# Mutating an antibody Fv against an MmcQ/YjbR family protein

Target, an MmcQ/YjbR family DNA-binding protein from Alphaproteobacteria: MTWDEVVALALALPGATRGTSYGRDAVLVRGKMFVVTGKEPDHIVLRAGLDEVEMLIATDPGCFYQTPHYVGWPAVLARLAAADPERIAVLLERAWAGHASAAQRKARGL

Starting Fv, with VH and VL each numbered sequentially: VH: QVQLQESGPGLVKPSETLSLTCTVSGFSLSNSALHWVRQAPGKGLEWLGVILDESMTRYNTPFTSRLTISVDTSKNQFSLKLSSVTAADTAVYYCARTDEDDRDHWGQGTLVTVSS VL: EIVLTQSPDFQSVTPKEKVTITCRASQSVSNFLHWYQQKPDQSPKLLIKHASTLESGIPSRFSGSGSGTDFTLTINSLEAEDAATYYCQQTYRHPYTFGQGTKLEIK

Modelled complex:
């Protein structure tokens, strides 16, 4: 999976726009990033709740991880080379919904 | 060379907003946990809050209603606003940075006195 | 909130002696426990990160140990310049917290 594929999935969500966050390529909704490129090539940072982060790392440690920098934060890192596009699409929608308006969530059937 | 420098008024009146800026150089804000910590005269260190990657914030529990931490990447600055101050907010205020390799850098601190 | 309790609050020590400072967490912080030194009118300085990793540029007479809830900072052969206040800090869960501090003085 590539960053361009992640961006395409993310931009399909209502009100999602491509931009930058900290000088890294990102997708935002209402001015808040929900996915951004990682420090490593072909890695991403996704917003996710603390319990979801723990579950993702426990069930798919080949794809999902945290560095010490992110411990205690609602964010998970993913290796796109090991990523399942269908699972990433679900996680992107969840990350987007956390920052989307009520109207935007309703337009997506949430 | 990493540097952090606090700036702002040294005297603030009760009930007003304390506003401080930390100017940074020698590192990217994109790979940083940016903290505010204070120390009342003769007291220990008190962690106020953090902003991670310009978007995620956490504040210490007593400050959740009064504290805002924000970043301006175009100026290489991050800031603290603490509303409704009292004499109990008199302290030396430090800005600090932890990078992705857990290297740590502190400003020299600035004394803020809350007095009428 | 995770409370960190240091012991002792104060210690007067002779140069060249071994000094031990403890930090106890109210719940596990794994190895996300750090030690800072603060001299009068100076900013805190990181000594030990993640319980036992010496920060670059810190003398090897400083060491840290422990995990979970019980942590120790050791100074093997105290020097006069080590007179300071020492703080532990946890960064395992928000809010981050500091211990109350341990002041070391030279006899």
């Amino acid at each position: 999976m590539t960053w361009d594929e992640v961006v395409a999935l993310a931009l399909a969500l209502p009100g999602a726009t491509r931009g930058t966050s900290y000088g890294r390529d990102a997708v935002l909704v209402r001015g808040k990033m929900f996915v951004v490129t990682g420090k490593e090539p072909d890695h991403i940072v996704l917003r996710a709740g603390l319990d979801e982060v723990e579950m993702l790392i426990a069930t798919d440690p080949g794809c999902f991880y945290q560095t010490p920098h992110y411990v205690g934060w609602p964010a998970v890192l993913a290796r796109l080379a090991a990523a399942d596009p269908e699972r990433i699409a679900v996680l992107l929608e969840r990350a987007w919904a956390g920052h989307a308006s009520a109207a935007q969530r309703k337009a997506r059937g949430l | 060379q990493v540097q952090l420098q606090e700036s702002g008024p040294g005297l603030v009146k009760p009930s007003e907003t304390l506003s401080l800026t930390c100017t940074v150089s020698g590192f990217s804000l994109s790979n940083s946990a940016l903290h505010w910590v204070r120390q009342a005269p003769g007291k220990g260190l008190e962690w106020l809050g953090v902003i991670l990657d310009e978007s995620m914030t956490r504040y210490n529990t007593p400050f959740t209603s009064r504290l805002t931490i924000s970043v301006d990447t175009s100026k290489n600055q991050f800031s603290l606003k603490l509303s409704s101050v009292t004499a109990a907010d008199t302290a030396v205020y430090y800005c600090a940075r932890t990078d992705e390799d857990d290297r740590d850098h502190w400003g020299q601190g600035t004394l803020v006195t809350v007095s009428s | 909130e995770i409370v960190l309790t240091q012991s002792p609050d104060f210690q007067s020590v002779t140069p060249k002696e071994k000094v031990t400072i403890t930090c106890r967490a109210s719940q596990s912080v794994s190895n996300f426990l750090h030690w800072y030194q603060q001299k009068p009118d100076q900013s805190p300085k990181l000594l030990i990160k993640h319980a036992s990793t010496l920060e670059s540029g810190i003398p090897s007479r400083f060491s840290g140990s422990g995990s979970g809830t019980d942590f120790t900072l050791t100074i093997n052969s105290l020097e006069a310049e080590d007179a300071a206040t020492y703080y532990c800090q946890q960064t395992y869960r928000h809010p981050y917290t500091f211990g109350q501090g341990t002041k070391l003085e030279i006899k």

All structures and binding outcomes here are computational estimates, and none has been measured.

## VH Met56Phe + Arg58Lys

Q: What does VH Met56Phe + Arg58Lys do to the starting design?

A: It is expected to leave affinity about the same and is not kept. VH Phe56 retains methionine's contacts with target Arg47, Trp73 and Pro74 and adds Met33 and Ala75. VH Lys58 lies against target Trp73, as arginine does. Touching more residues brings no evident benefit here.

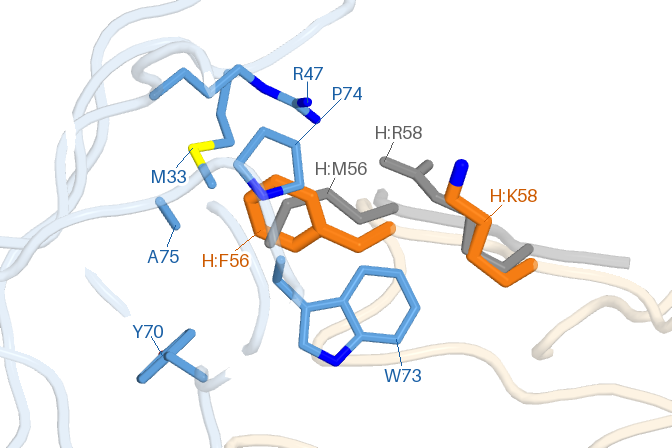
VH Met56Phe + Arg58Lys, with old side chains gray, new ones orange, and target residues including Arg47 and Trp73 blue. In every panel, a dashed line is a polar contact in that particular model; the discussion ignores those that don't recur across predictions.

## VH Ser32Thr + Asp102Ala

Q: How does VH Ser32Thr + Asp102Ala fare?

A: Predicted affinity hardly moves, so the starting design stays. Both sites are peripheral: either residue at VH 32 only grazes target His69, and VH Ala102 gives up a marginal contact with target Pro68.

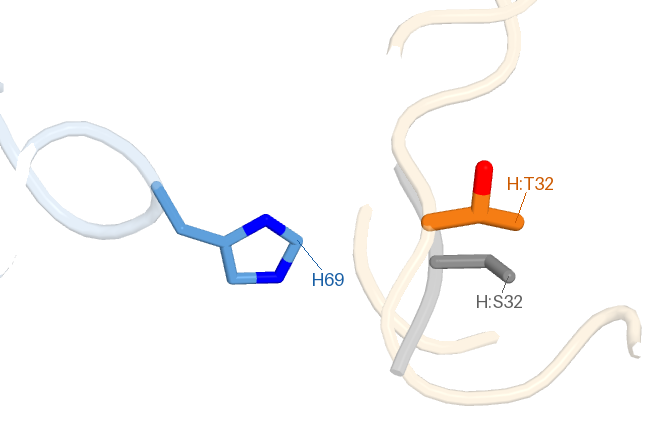
VH Ser32Thr beside target His69.

## VH Asn31Gly + Ser55Asp

Q: What follows from VH Asn31Gly + Ser55Asp?

A: The pair is expected to enhance affinity and becomes the best design so far. VH Asp55 trades serine's hydrogen bonds to target Tyr22 for a salt bridge with target Arg47. Where VH Asn31 only brushes the target, the glycine backbone hydrogen-bonds to target His69, as does that of VH Asp99. Charge pairing and a more adaptable backbone may both help.

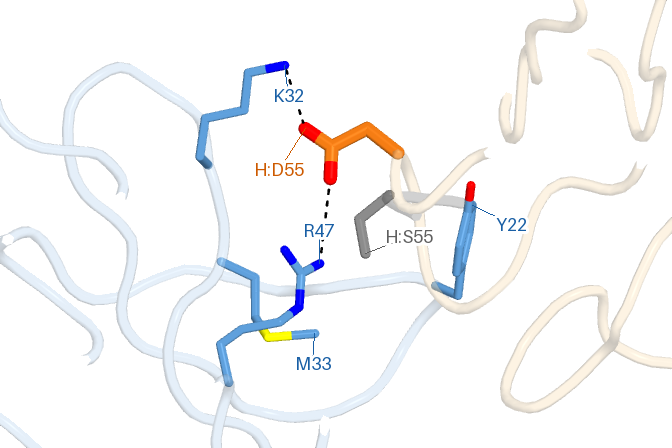
VH Ser55Asp with target Tyr22, Lys32, Met33 and Arg47.

## VH Arg58Thr + VL His94Val

Q: How does VH Arg58Thr + VL His94Val compare with that design?

A: It is expected to reduce affinity and is dropped. Both smaller side chains still meet target Trp73, but VL Val94 lacks histidine's contact with target Gly72. The backbone bonds from VH Gly31 and Asp99 to target His69 also disappear, suggesting a disturbance beyond the mutated sites.

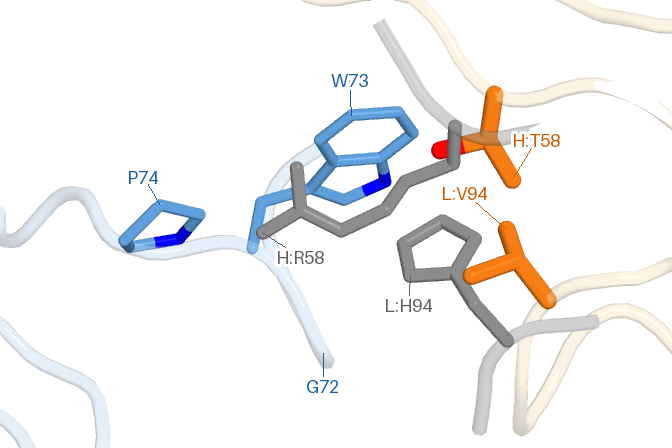
VH Arg58Thr + VL His94Val near target Gly72, Trp73 and Pro74.

## VH Met56Asp + VL His94Trp

Q: What happens with VH Met56Asp + VL His94Trp?

A: This variant is expected to reduce affinity greatly and is discarded. It yields no reliable bound structure, so its contacts are unknown. Aspartate may be a poor substitute for methionine against target Trp73 and Pro74, or tryptophan may crowd the space beside target Gly72.

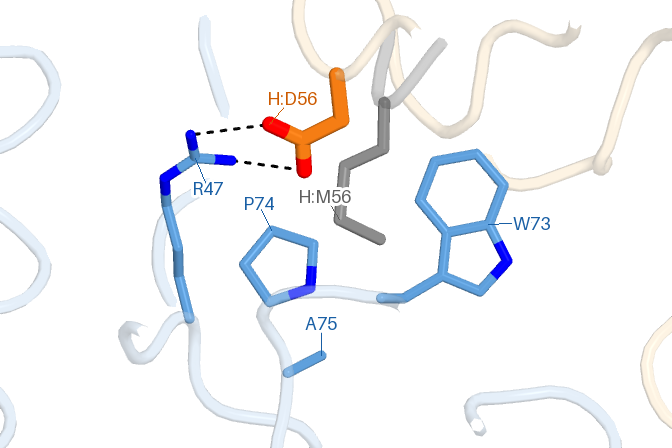
VH Met56Asp with target Arg47, Trp73, Pro74 and Ala75.

## VH Ser30Asp + Arg58Leu

Q: What is the effect of VH Ser30Asp + Arg58Leu?

A: Reduced affinity is expected, and neither mutation is kept. VH Asp30 still touches target Tyr22 but loses serine's hydrogen bonds to that residue's backbone and to target Arg24. VH Leu58 stays against target Trp73. The backbone bonds to target His69 vanish again, perhaps outweighing a new salt bridge from VH Glu100 to target Lys39.

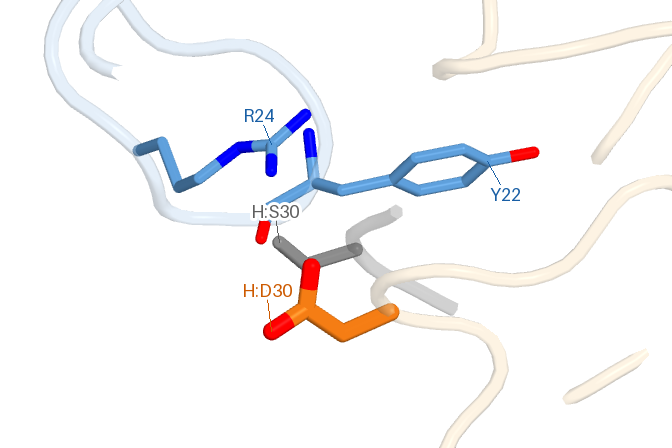
VH Ser30Asp beside target Tyr22 and Arg24.

## VH Ala33Leu + Glu54Tyr

Q: What does VH Ala33Leu + Glu54Tyr change?

A: It is expected to enhance affinity, and both mutations carry forward. Alanine at VH 33 scarcely reaches target His69, whereas leucine rests against both His69 and Trp73, plausibly filling a gap beside their rings. VH Tyr54 keeps glutamate's contact with target Tyr22 and adds a backbone hydrogen bond to it. VH Glu100 also gains a hydrogen bond to target Tyr70, while VH Asp53 loses its own.

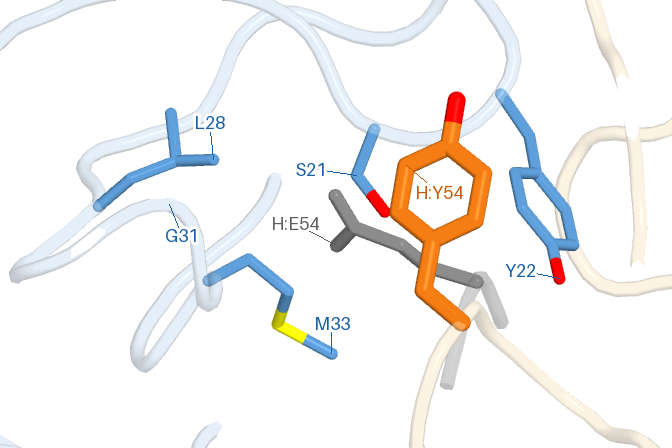
VH Glu54Tyr with target Ser21, Tyr22 and Met33.

## VH Ser30Arg + VL Phe32Tyr

Q: How does the design respond to VH Ser30Arg + VL Phe32Tyr?

A: The pair is expected to reduce affinity and is set aside. VH Arg30 spreads across target Ser21, Tyr22 and Arg24, but serine's hydrogen bonds to Tyr22 are lost, along with those from the VH Asp53 and Tyr54 backbones. VL Tyr32 meets target Pro68 and Val71 just as phenylalanine does, so VH 30 seems the likelier cause.

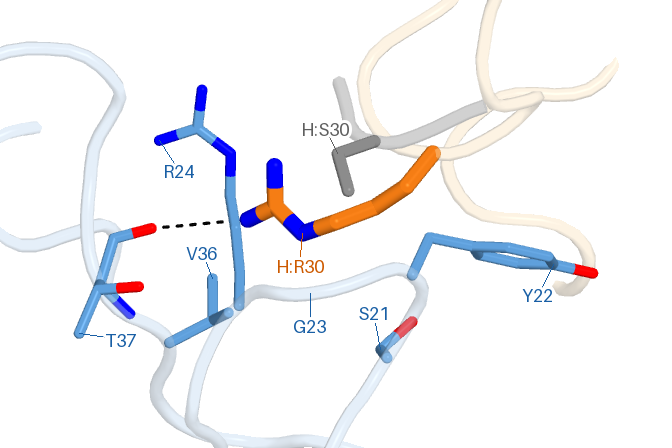
VH Ser30Arg near target Ser21, Tyr22 and Arg24.

## VH Asp53Leu + VL His50Gln

Q: What comes of VH Asp53Leu + VL His50Gln?

A: Enhanced affinity is expected, making this the best design so far. VH Leu53 remains against target Tyr22 while its backbone hydrogen bond moves from Tyr22 to Ser21. Its neighbour VH Tyr54 now nestles against target Met33 and Val36 and hydrogen-bonds to target Arg24. VL Gln50 keeps histidine's contact with target Pro68. The gain may therefore be indirect, arising as the VH Tyr54 ring settles onto a hydrophobic patch.

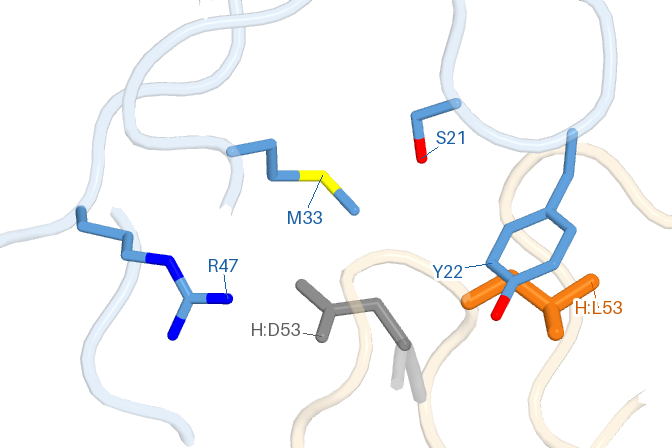
VH Asp53Leu with target Ser21, Tyr22, Met33 and Arg47.

## VH Leu53Arg + VL Tyr96Arg

Q: How does VH Leu53Arg + VL Tyr96Arg turn out?

A: It is expected to reduce affinity sharply and is not retained. The Fv shifts on the target, and VH Arg53, although hydrogen-bonded to target Tyr22 and Tyr70, sits near target Arg24, where like charges probably repel. VH Tyr54 loses its hold on target Arg24, Met33 and Val36. VL Arg96 also forfeits tyrosine's hydrogen bond to target Trp73.

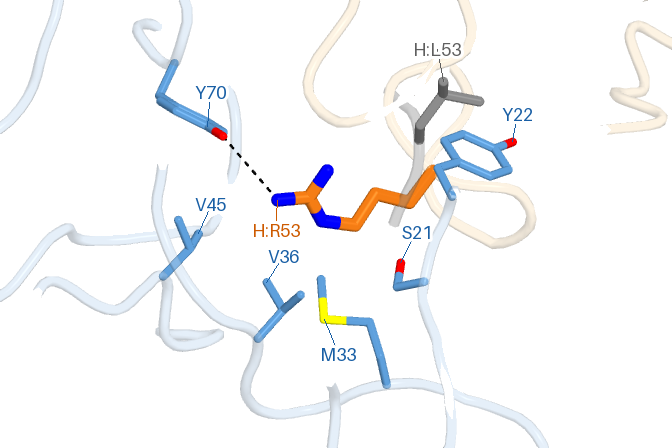
VH Leu53Arg with target Tyr22, Met33, Val36 and Tyr70.

## VH Leu33Thr + Glu100Leu

Q: What results from VH Leu33Thr + Glu100Leu?

A: A large reduction in affinity is expected, so the best design so far stands. No dependable pose emerges, leaving only the old contacts as clues. Threonine may be too short to replace leucine against target His69 and Trp73. VH Leu100 cannot reproduce glutamate's salt bridge with target Arg24 or its hydrogen bond to target Tyr70.

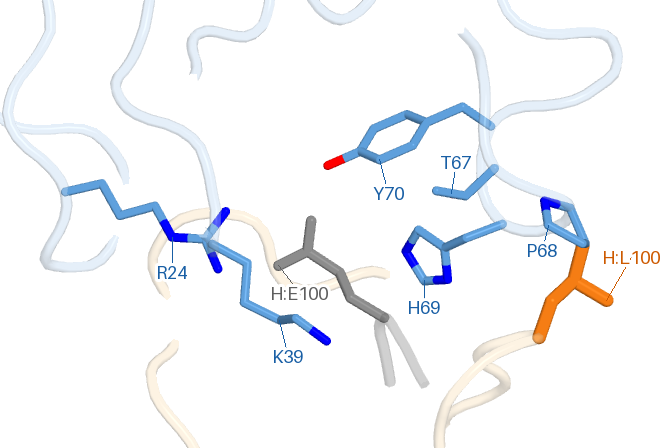
VH Glu100Leu laid onto the earlier design's pose, near target Arg24, Lys39, His69 and Tyr70.

## VH Leu53His + Tyr54Phe

Q: Where does VH Leu53His + Tyr54Phe lead?

A: Affinity is expected to stay about level, and the pair is not adopted. VH Phe54 loses tyrosine's hydrogen bonds to target Arg24 and Tyr70 but preserves the packing against target Met33, Val36, Val45 and Tyr70. VH His53 still touches target Tyr22, exchanging the backbone bond to Ser21 for a hydrogen bond to Tyr70. The ring at VH 54 seems to matter more than its hydroxyl, though histidine may compensate.

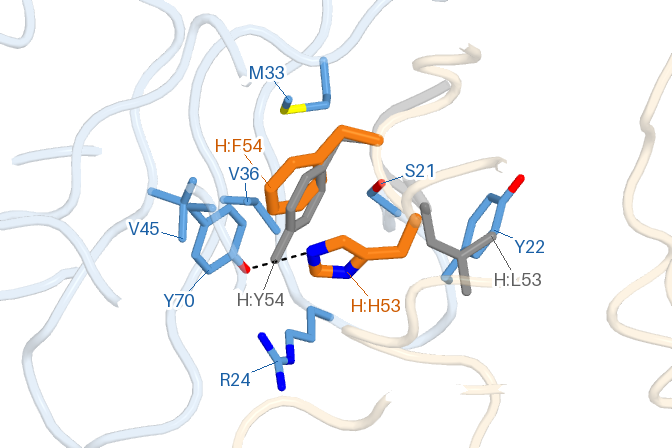
VH Leu53His + Tyr54Phe among target Tyr22, Met33, Val36, Val45 and Tyr70.

## VH Gly31Gln + VL His94Ile

Q: What does VH Gly31Gln + VL His94Ile do?

A: It is expected to reduce affinity and is dropped. VH Gln31 keeps the backbone bond to target His69 and reaches target Arg24 and Val36, but VH Ser30 loses its bond to target Tyr22 and its packing against Arg24. VL Ile94 gives up histidine's contact with target Trp73. Either disruption could outweigh the added packing.

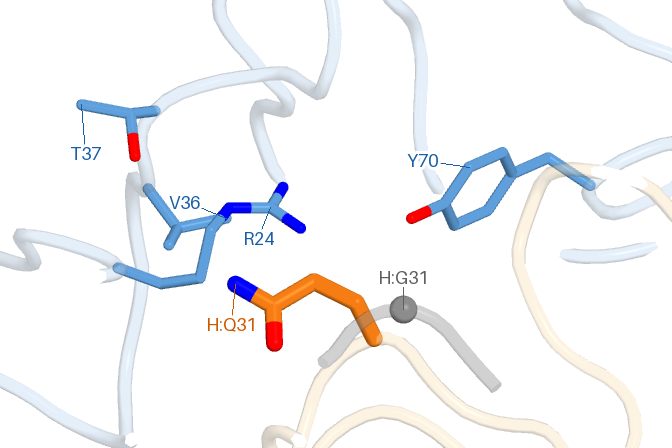
VH Gly31Gln with target Arg24, Val36, Thr37 and Tyr70.

## VH Leu53Asp + Tyr54Glu

Q: What if VH Leu53Asp + Tyr54Glu restores the starting residues at these sites?

A: The reversal is expected to reduce affinity, so leucine and tyrosine stay. Both acidic residues lie against target Tyr22 and bond to it through their backbones. VH Asp53 also reaches target Met33, but VH Glu54 does not take over the ring's contacts with target Met33, Val36, Val45 and Tyr70. This supports the idea that the patch prefers an aromatic partner.

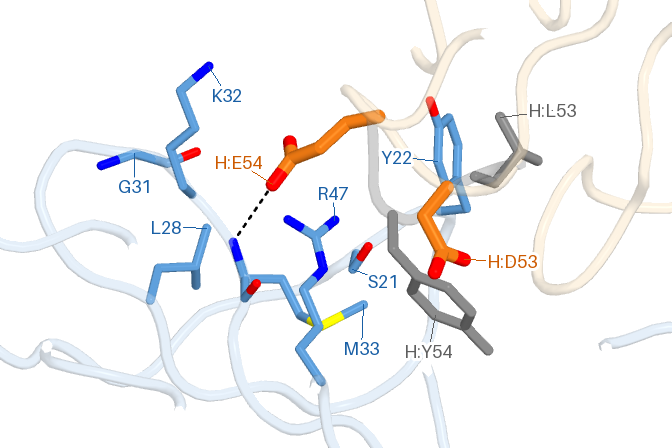
VH Leu53Asp + Tyr54Glu, with the old binder laid onto the new pose, near target Tyr22, Met33 and Arg47.

## VH Asp55Tyr + Asp101Tyr

Q: How does VH Asp55Tyr + Asp101Tyr fare?

A: Predicted affinity falls steeply, and the variant is discarded. Its placement on the target is too uncertain to interpret. The mutations remove the charges that pair VH Asp55 with target Arg47 and VH Asp101 with target Lys39, a plausible cause, although their separate contributions are unknown.

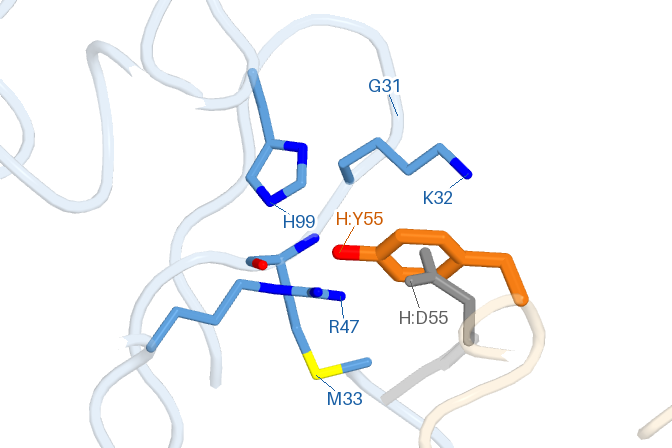
VH Asp55Tyr laid onto the earlier design's pose, near target Lys32, Met33 and Arg47.

## VH Met56Phe + Arg58Asn

Q: What is the effect of VH Met56Phe + Arg58Asn?

A: No clear change in affinity is expected, and neither mutation is kept. VH Phe56 again adds target Met33 and Ala75 to methionine's contacts. VH Asn58 only skims target Trp73, and VH Tyr54 loses touch with target Val45. These gains and losses may cancel, or may simply matter little.

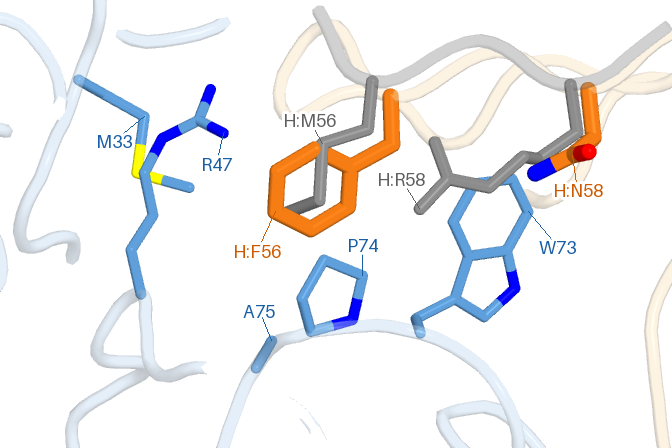
VH Met56Phe + Arg58Asn with target Met33, Arg47, Trp73, Pro74 and Ala75.

## VH Val50Asn + Glu100His

Q: What happens with VH Val50Asn + Glu100His?

A: The pair is expected to reduce affinity greatly and is set aside. VH His100 still meets target Lys39 and His69 but lacks the salt bridge to Arg24 and the hydrogen bond to Tyr70. VH Ser30 and Tyr54 lose contacts with target Arg24 too, suggesting that glutamate helps position it. VH Asn50 stays against target Trp73, where a polar amide may be less suitable than valine.

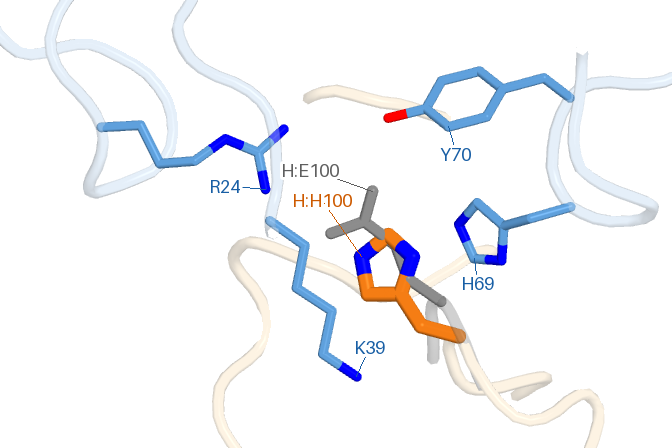
VH Glu100His with target Arg24, Lys39, His69 and Tyr70.

## VH Asn31Gly + Ala33Leu + Asp53Leu + Glu54Tyr + Ser55Asp + VL His50Gln

The best design overall combines these mutations and is expected to have greatly enhanced affinity over the start, with a confidently modelled interface.

Its sequence: VH: QVQLQESGPGLVKPSETLSLTCTVSGFSLSGSLLHWVRQAPGKGLEWLGVILLYDMTRYNTPFTSRLTISVDTSKNQFSLKLSSVTAADTAVYYCARTDEDDRDHWGQGTLVTVSS VL: EIVLTQSPDFQSVTPKEKVTITCRASQSVSNFLHWYQQKPDQSPKLLIKQASTLESGIPSRFSGSGSGTDFTLTINSLEAEDAATYYCQQTYRHPYTFGQGTKLEIK

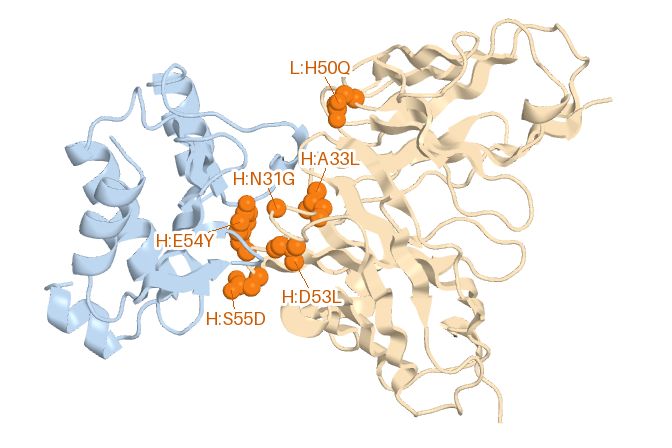
The whole final complex, with the target pale blue, the binder pale orange and side chains that differ from the start as orange spheres.

Q: What does this target want from a binder?

A: The predictions favor hydrophobic packing flanked by acidic residues. An aromatic ring at VH 54 covers target Met33, Val36, Val45 and Tyr70, with leucine or histidine beside it at VH 53. VH Leu33, Val50, Leu52 and Met56 surround target Trp73, joined by VL His94 and Tyr96. VH Asp55, Glu100 and Asp101 pair with target Arg47, Arg24 and Lys39, respectively. Small residues appear to suit VH 30 and 31, where serine and glycine hydrogen-bond to target Tyr22 and His69.

The predictions disfavor variants that remove those acidic groups, put arginine near target Arg24, enlarge VH 30 or 31, place an acid at VH 54 or 56, or replace VL His94. Extra bulk at VH 56 offers no clear gain. Because the mutations come in pairs, each preference at a single position remains an inference.